Q: The target is a DUF317 domain-containing protein: MDTVPAEAPQPVVGPHTRVTVPVWLAGACDTRPVFDAVDAWEVLDDTPGHVVVEHPDRGVRVAFLPERPGGYRPDAVWEVTAYADPDDERHLWKAVFGAATPPEAVAAFIAAATDPAGAVRHPDELPHRTRR

The starting antibody Fv, numbered sequentially along each chain, is: VH: QVQLVQSGAEVKKPGASVKVSCKASGYTFTSYAMHWVRQAPGQGLEWIGKIIPSAGVTHFNQKFEDRATLTVDRSTSTVYMELSSLRSEDTAVYYCAKSQNHALAYWGQGTTVTVSS VL: DIQMTQSPSSLSASVGDRVTITCRTSGNDYIFLAWYQQKPGKAPKLLIYNVDNLADAVPSRFSGSGSGTDYTLTISSLQPEDFATYYCQHYSRNTVTFGGGTKVEIK

Folding the sequences together gives this model.
Amino acid sequence: MDTVPAEAPQPVVGPHTRVTVPVWLAGACDTRPVFDAVDAWEVLDDTPGHVVVEHPDRGVRVAFLPERPGGYRPDAVWEVTAYADPDDERHLWKAVFGAATPPEAVAAFIAAATDPAGAVRHPDELPHRTRR
Amino acid sequence: QVQLVQSGAEVKKPGASVKVSCKASGYTFTSYAMHWVRQAPGQGLEWIGKIIPSAGVTHFNQKFEDRATLTVDRSTSTVYMELSSLRSEDTAVYYCAKSQNHALAYWGQGTTVTVSS
Amino acid sequence: DIQMTQSPSSLSASVGDRVTITCRTSGNDYIFLAWYQQKPGKAPKLLIYNVDNLADAVPSRFSGSGSGTDYTLTISSLQPEDFATYYCQHYSRNTVTFGGGTKVEIK
Repeated sequence: MDTVPAEAPQPVVGPHTRVTVPVWLAGACDTRPVFDAVDAWEVLDDTPGHVVVEHPDRGVRVAFLPERPGGYRPDAVWEVTAYADPDDERHLWKAVFGAATPPEAVAAFIAAATDPAGAVRHPDELPHRTRR
Repeated sequence: QVQLVQSGAEVKKPGASVKVSCKASGYTFTSYAMHWVRQAPGQGLEWIGKIIPSAGVTHFNQKFEDRATLTVDRSTSTVYMELSSLRSEDTAVYYCAKSQNHALAYWGQGTTVTVSS
Repeated sequence: DIQMTQSPSSLSASVGDRVTITCRTSGNDYIFLAWYQQKPGKAPKLLIYNVDNLADAVPSRFSGSGSGTDYTLTISSLQPEDFATYYCQHYSRNTVTFGGGTKVEIK
């Protein structure tokens, strides 16, 4: 994540002018940062109103669910789900992002969760369903 | 910045195979899918398939599934497309293209493959 | 097995005209629809992705719209360099389908 310059200029706003803002002010009008981050992932489902993709190692899925079955949930439009066993429907954890979440923040979360450098843990700290 | 450089033109007889290379530079090779598209003379664009370089996973247009093979050499950032059992209707320009946001954002210069008796 | 029907197959227009090209899908509403420009002897060039997002360095006279099964590429004021063939492209279930193309000829 790039640092903001100490004296970043105030945006000049007009009806057709693109501006740069801090990510927390960006809103959710653009899904491009997420779908760029997962471009090389396997598309599992992309029927109307939702997209589900899976990391090449199959341990993480990202879902974009603006029109989920059973009704709209503004607090759960993006879901990032991790699995110990890709063939086991029970997940290890799930992160949920609401409709107003900037997609740049969702993309940063995905990058961190799938960082090939990994995370250092004592074996006793691992989930009991993980063989490490 | 992004560059896709393809191998040179090929002339083949029916029944032979052709292998076209695509060397990528200017981006993180394993973060984006690579696609292959062909265009016969005077015709439209026809998708052949894609490869995900990090895992080697491939997907194909059903038309080519039995004859096309996509492979990757990660050490040289190169993707290969092989088409076997060539027919005269396989005469076309073959393009590699880098995916971005599930669109084909950057294209190679094309490789002409001519299949004739 | 998505089919793409692109229309018209060709058109002629004058410099300054508004040009509209349409693409109809046999399948569902998708967010992964793109438009390409191809000039004779050249590789295609991405114009629009995700229905309505302008690719880098593409002039603002190009725009995309649509939803469901109907999608449109619009050139608001045709320029001489816009003589080309235009393709729509849809991506679903790890596969790509192209429309048949629209040849734009300038009078």

A: Every structure and outcome here reflects a computed picture of the interface rather than a laboratory measurement.

Q: Does the light-chain N94→I variant gain or lose affinity?

A: It is predicted to lose affinity. This CDR-L3 asparagine hydrogen-bonds to target E42 and the backbone of target V43. Isoleucine's side chain cannot, which may explain why no reliable binding mode emerges.

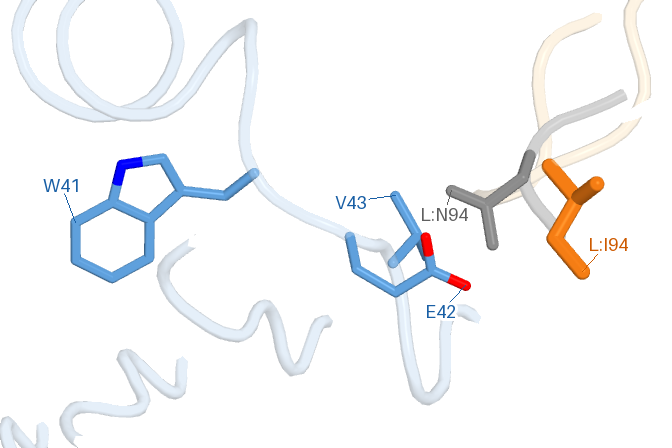
Light-chain N94→I overlaid on the parent's pose near target W41, E42 and V43, with the old side chain gray, the new orange and the target blue. In every panel, a dashed line is a polar contact in that particular model; a bond that most other predictions lack is treated as absent in the text.

Q: Should I expect heavy-chain H59→S to boost binding?

A: No, expect a decline. The CDR-H2 histidine hydrogen-bonds to E42 on a target strand. Serine is probably too short to reach, though the variant's placement is uncertain.

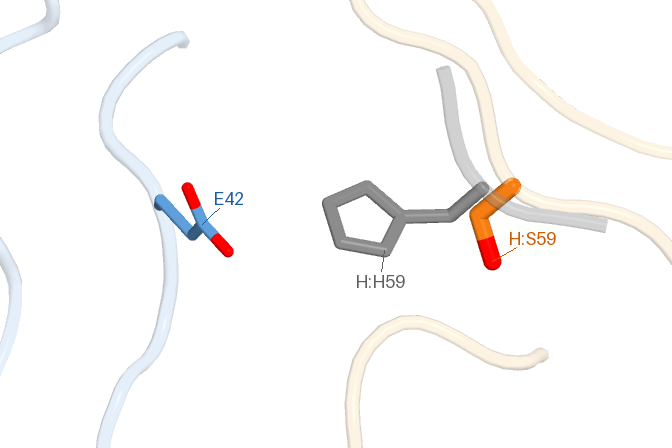
Heavy-chain H59→S beside target E42.

Q: How would light-chain F32→W change engagement with the target?

A: It strengthens predicted engagement, and this variant becomes the parent. Both rings rest against target F35 and V51 from CDR-L1, but tryptophan plausibly covers that hydrophobic patch more fully. The gain comes despite light-chain D29 losing contact with target P48, and light-chain I31 with target F35.

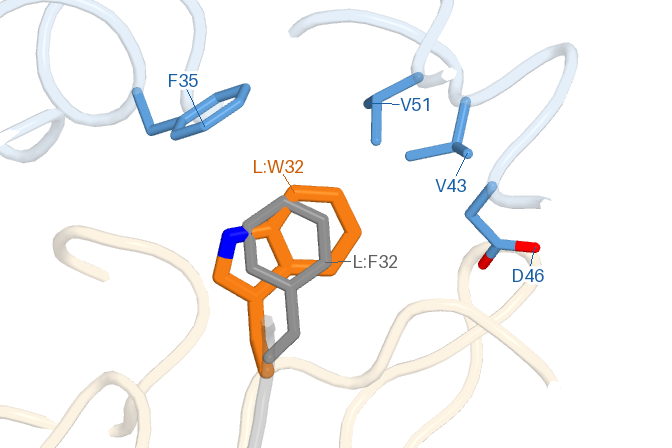
Light-chain F32→W with target F35, V43, D46 and V51.

Q: Is heavy-chain H102→P bad news for binding?

A: Yes, predicted binding suffers badly, with no dependable structure. This CDR-H3 histidine touches target D39 and hydrogen-bonds to it through the backbone. Proline lacks an amide hydrogen and restricts the loop, so it likely breaks that bond.

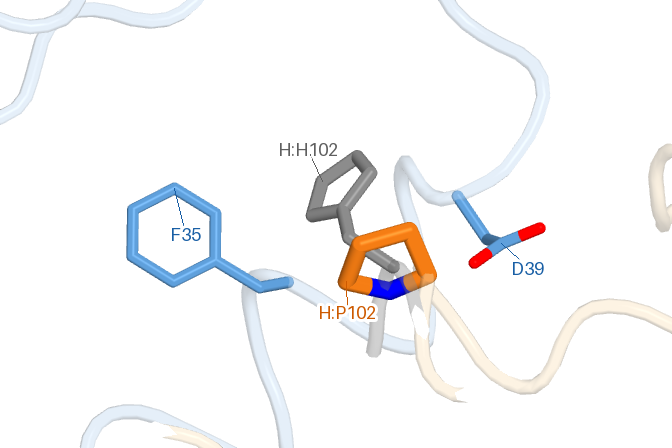
Heavy-chain H102→P overlaid on the parent's pose near target F35 and D39.

Q: Does heavy-chain S99→Y gain or lose affinity?

A: It loses a great deal of predicted affinity. Serine, also in CDR-H3, supplies another hydrogen bond to target D39. A bulky ring may not fit where that small hydroxyl sits, and the variant cannot be placed reliably.

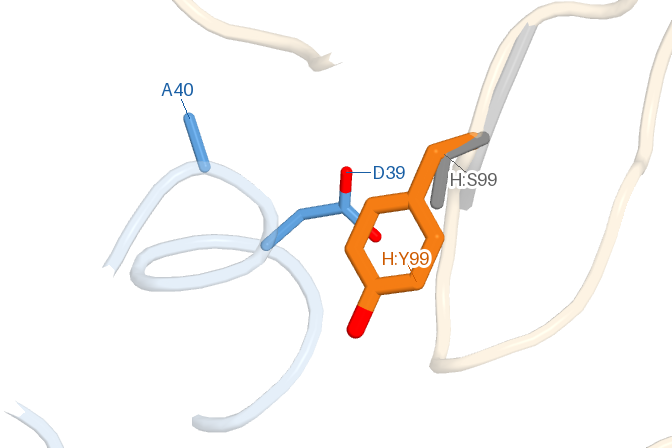
Heavy-chain S99→Y overlaid on the parent's pose near target D39 and A40.

Q: Should I expect a boost from heavy-chain S99→K?

A: No, expect a steep decline. Lysine could in principle replace serine's bond to target D39 with a salt bridge, yet no convincing complex appears. Size and geometry seem to outweigh complementary charge here.

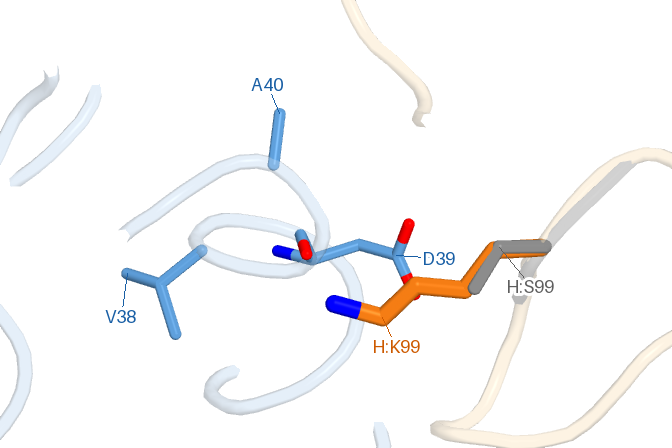
Heavy-chain S99→K overlaid on the parent's pose near target V38, D39 and A40.

Q: How would light-chain N94→M change engagement?

A: It greatly weakens modelled engagement and leaves the binding mode unresolved. Methionine is flexible where isoleucine is branched, so their shared problem is probably losing asparagine's hydrogen bonds to target E42 and V43.

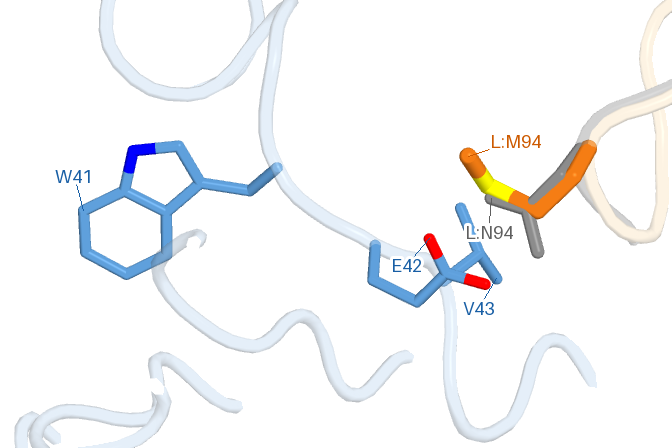
Light-chain N94→M overlaid on the parent's pose near target W41, E42 and V43.

Q: Is heavy-chain S31→W bad news?

A: Yes, computed binding drops sharply. This CDR-H1 serine only grazes target D39 and A40, so lost contacts hardly explain it. Tryptophan might crowd the interface, but there is no trustworthy structure to check.

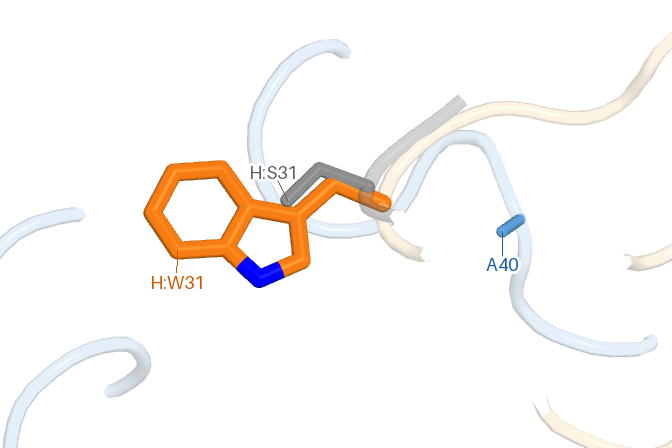
Heavy-chain S31→W beside target A40.

Q: Does heavy-chain A55→K gain or lose affinity?

A: It gains predicted affinity and is carried into the parent. Alanine in CDR-H2 scarcely reaches target P56, whereas lysine lies against target P56 and D57 and forms a salt bridge with the latter. That new hold on a target loop likely helps. Heavy-chain N101 also gains a hydrogen bond to the backbone of target D36.

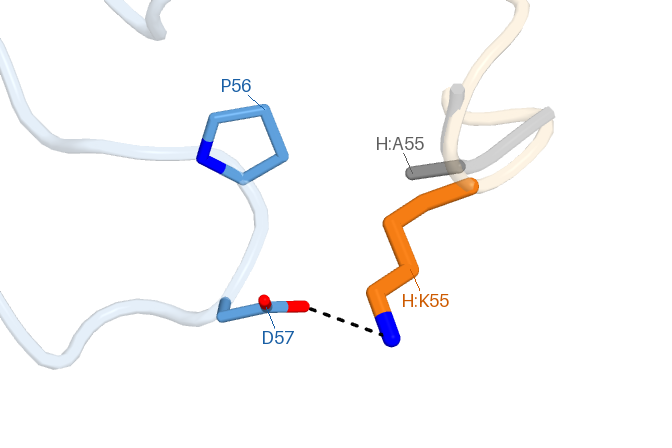
Heavy-chain A55→K with target P56 and D57.

Q: Should I expect light-chain N94→S to boost binding?

A: No, expect a large decline. Serine merely brushes target E42 and V43, without asparagine's hydrogen bonds, suggesting that reach matters as well as polarity. Heavy-chain Q100 gains a hydrogen bond to target D36 while heavy-chain N101 loses its own, and light-chain Y30 comes off target F35 and F64.

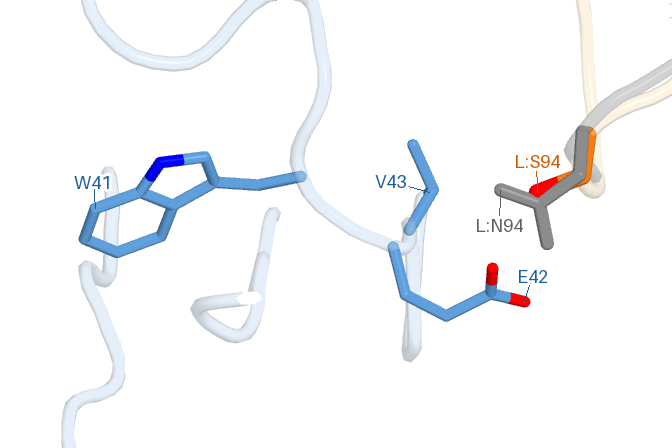
Light-chain N94→S with target W41, E42 and V43.

Q: How would light-chain N28→D change engagement?

A: It severely weakens predicted engagement, leaving no clear binding mode. In the parent, this CDR-L1 asparagine only skims target P48, so the contacts offer no explanation. Added negative charge may be unwelcome near this acidic site.

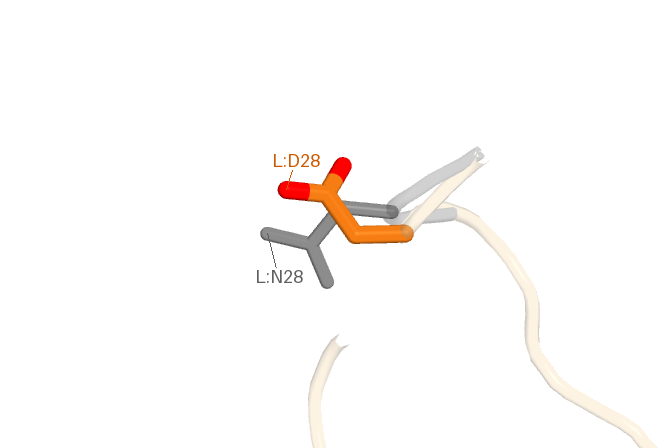
Light-chain N28→D overlaid on the parent's pose, with no target residue close enough to draw.

Q: Is heavy-chain S99→P bad news for binding?

A: Yes, predicted binding suffers greatly, and the complex is uncertain. Proline cannot reproduce serine's hydrogen bond to target D39 and may distort the loop. Together with tyrosine and lysine, it suggests this position needs a small hydrogen-bond donor.

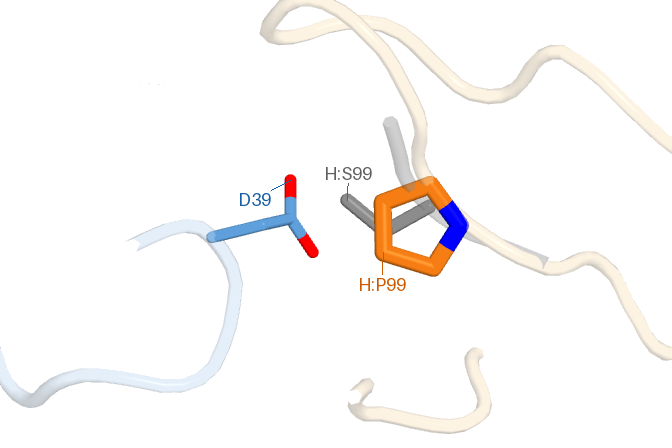
Heavy-chain S99→P overlaid on the parent's pose near target D39.

Q: Does light-chain D29→Y gain or lose affinity?

A: It gains computed affinity, making this the new parent. The CDR-L1 aspartate sits against target D46, putting like charges together. Tyrosine keeps the contact and presumably relieves the repulsion, although heavy-chain N101 loses its bond to the backbone of target D36.

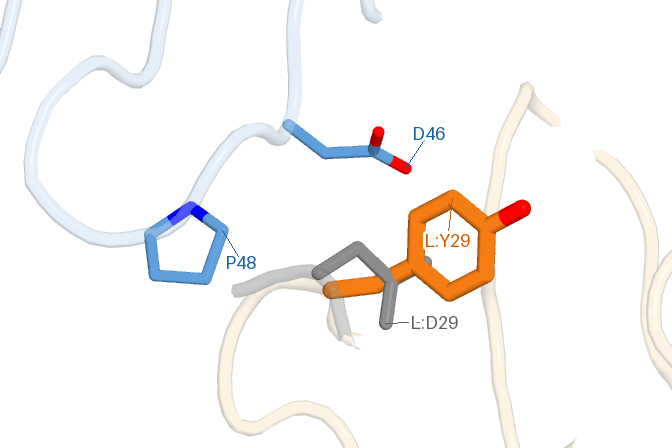
Light-chain D29→Y with target D46 and P48.

Q: Should I expect a boost from heavy-chain Y32→I?

A: No, expect a sharp fall. This CDR-H1 tyrosine hydrogen-bonds to D36 on a target helix and leans on target D36 and D39. Isoleucine, lacking both ring and hydroxyl, makes only faint contact with target D39 and A40. Heavy-chain A33 also loses its backbone bond to target D39, so the ring may help position the loop.

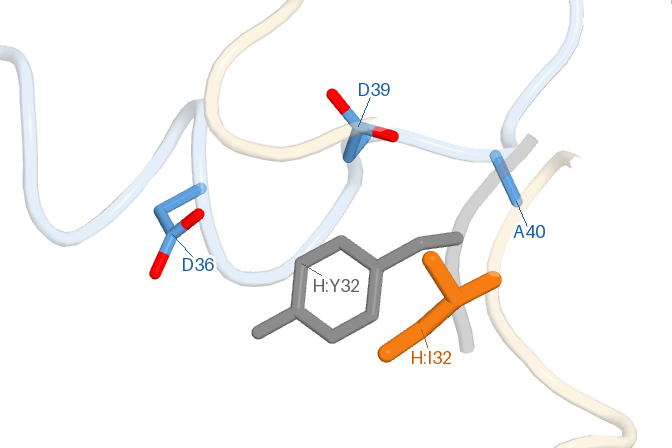
Heavy-chain Y32→I with target D36, D39 and A40.

Q: How would light-chain Y30→I change engagement?

A: It greatly weakens predicted engagement. This CDR-L1 tyrosine hydrogen-bonds to target T31, nestles against target F35, D46, V51 and F64, and bonds backbone to backbone with that D46. Isoleucine keeps no consistent contact. New contacts from light-chain Y29 to target P48 and light-chain W32 to target D46 apparently cannot compensate.

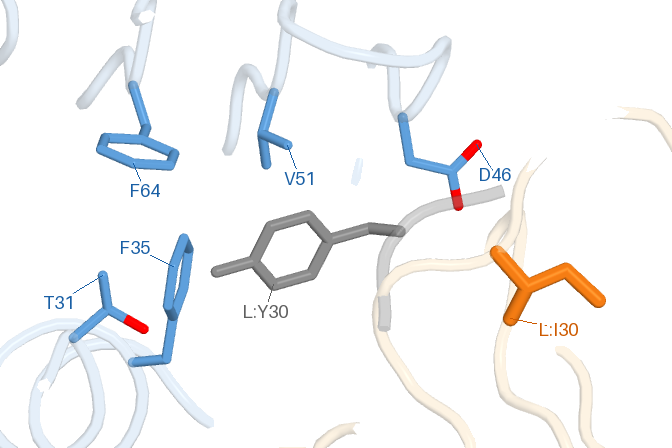
Light-chain Y30→I with target T31, F35, D46, V51 and F64.

Q: Is light-chain W32→G bad news?

A: Yes, modelled binding suffers. The parent's tryptophan covers target F35, V43 and V51, while glycine makes no lasting contact, consistent with a large ring being useful here. Light-chain I31 picks up target D46 and V51, but light-chain Y30 loses its bond to target T31 and its packing against target D46.

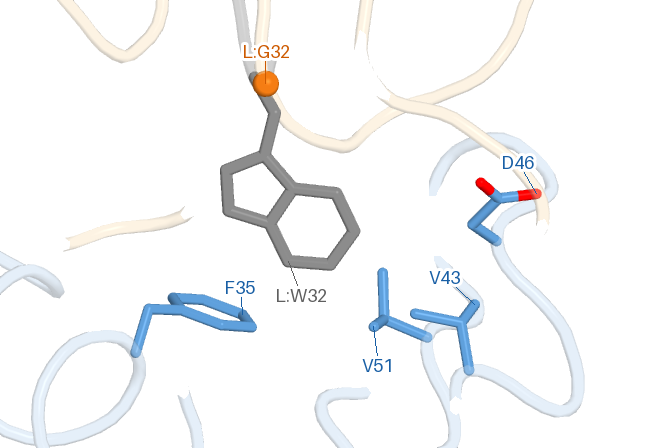
Light-chain W32→G with target F35, V43, D46 and V51.

Q: Does heavy-chain I52→Y gain or lose affinity?

A: It loses much of its predicted affinity. Either CDR-H2 side chain touches target A40, but heavy-chain Y32 loses its hold on target D36 and D39. Meanwhile light-chain I31 contacts target R32, light-chain D52 forms a salt bridge with that arginine, and light-chain N50 hydrogen-bonds to target D36. The larger residue may push the antibody into a poorer seating.

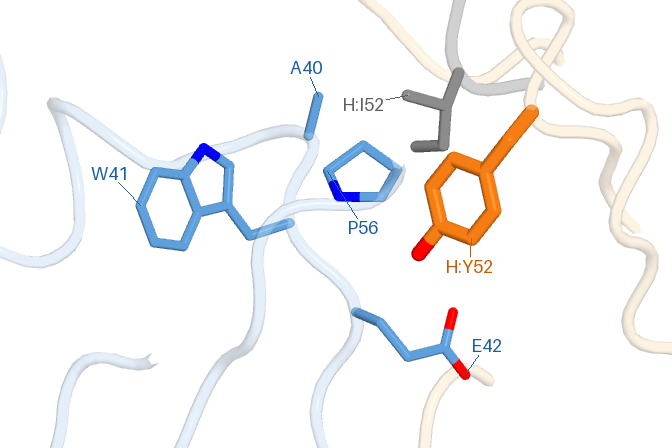
Heavy-chain I52→Y with target A40, W41, E42 and P56.

Q: Which design comes out best overall?

A: The one combining light-chain F32→W/D29→Y with heavy-chain A55→K. It is predicted to bind far better than the start, with moderate confidence in its interface: VH: QVQLVQSGAEVKKPGASVKVSCKASGYTFTSYAMHWVRQAPGQGLEWIGKIIPSKGVTHFNQKFEDRATLTVDRSTSTVYMELSSLRSEDTAVYYCAKSQNHALAYWGQGTTVTVSS VL: DIQMTQSPSSLSASVGDRVTITCRTSGNYYIWLAWYQQKPGKAPKLLIYNVDNLADAVPSRFSGSGSGTDYTLTISSLQPEDFATYYCQHYSRNTVTFGGGTKVEIK

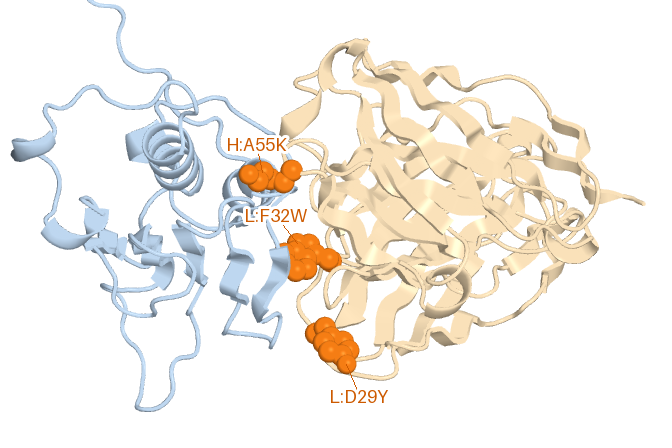
The final complex, with the target pale blue, the antibody pale orange and the mutated side chains as orange spheres.

Q: What does this target want from a binder?

A: The predictions favor well-placed hydrogen bonds to its acidic residues. Target D39 is held by the small heavy-chain S99 and the backbones of heavy-chain A33, N101 and H102. Heavy-chain Y32 bonds to target D36, heavy-chain H59 and light-chain N94 to target E42, and light-chain S92 and R93 to target D46.

They also favor large aromatics at light-chain 30 and 32 over target F35 and V51, a neutral tyrosine at light-chain 29 beside target D46, and lysine at heavy-chain 55 reaching target D57.

They disfavor extra bulk at heavy-chain 31, 52 and 99, proline at heavy-chain 99 and 102, hydrophobic or shorter replacements for light-chain N94, removing the contacting aromatic rings, and negative charge at light-chain 28 and 29.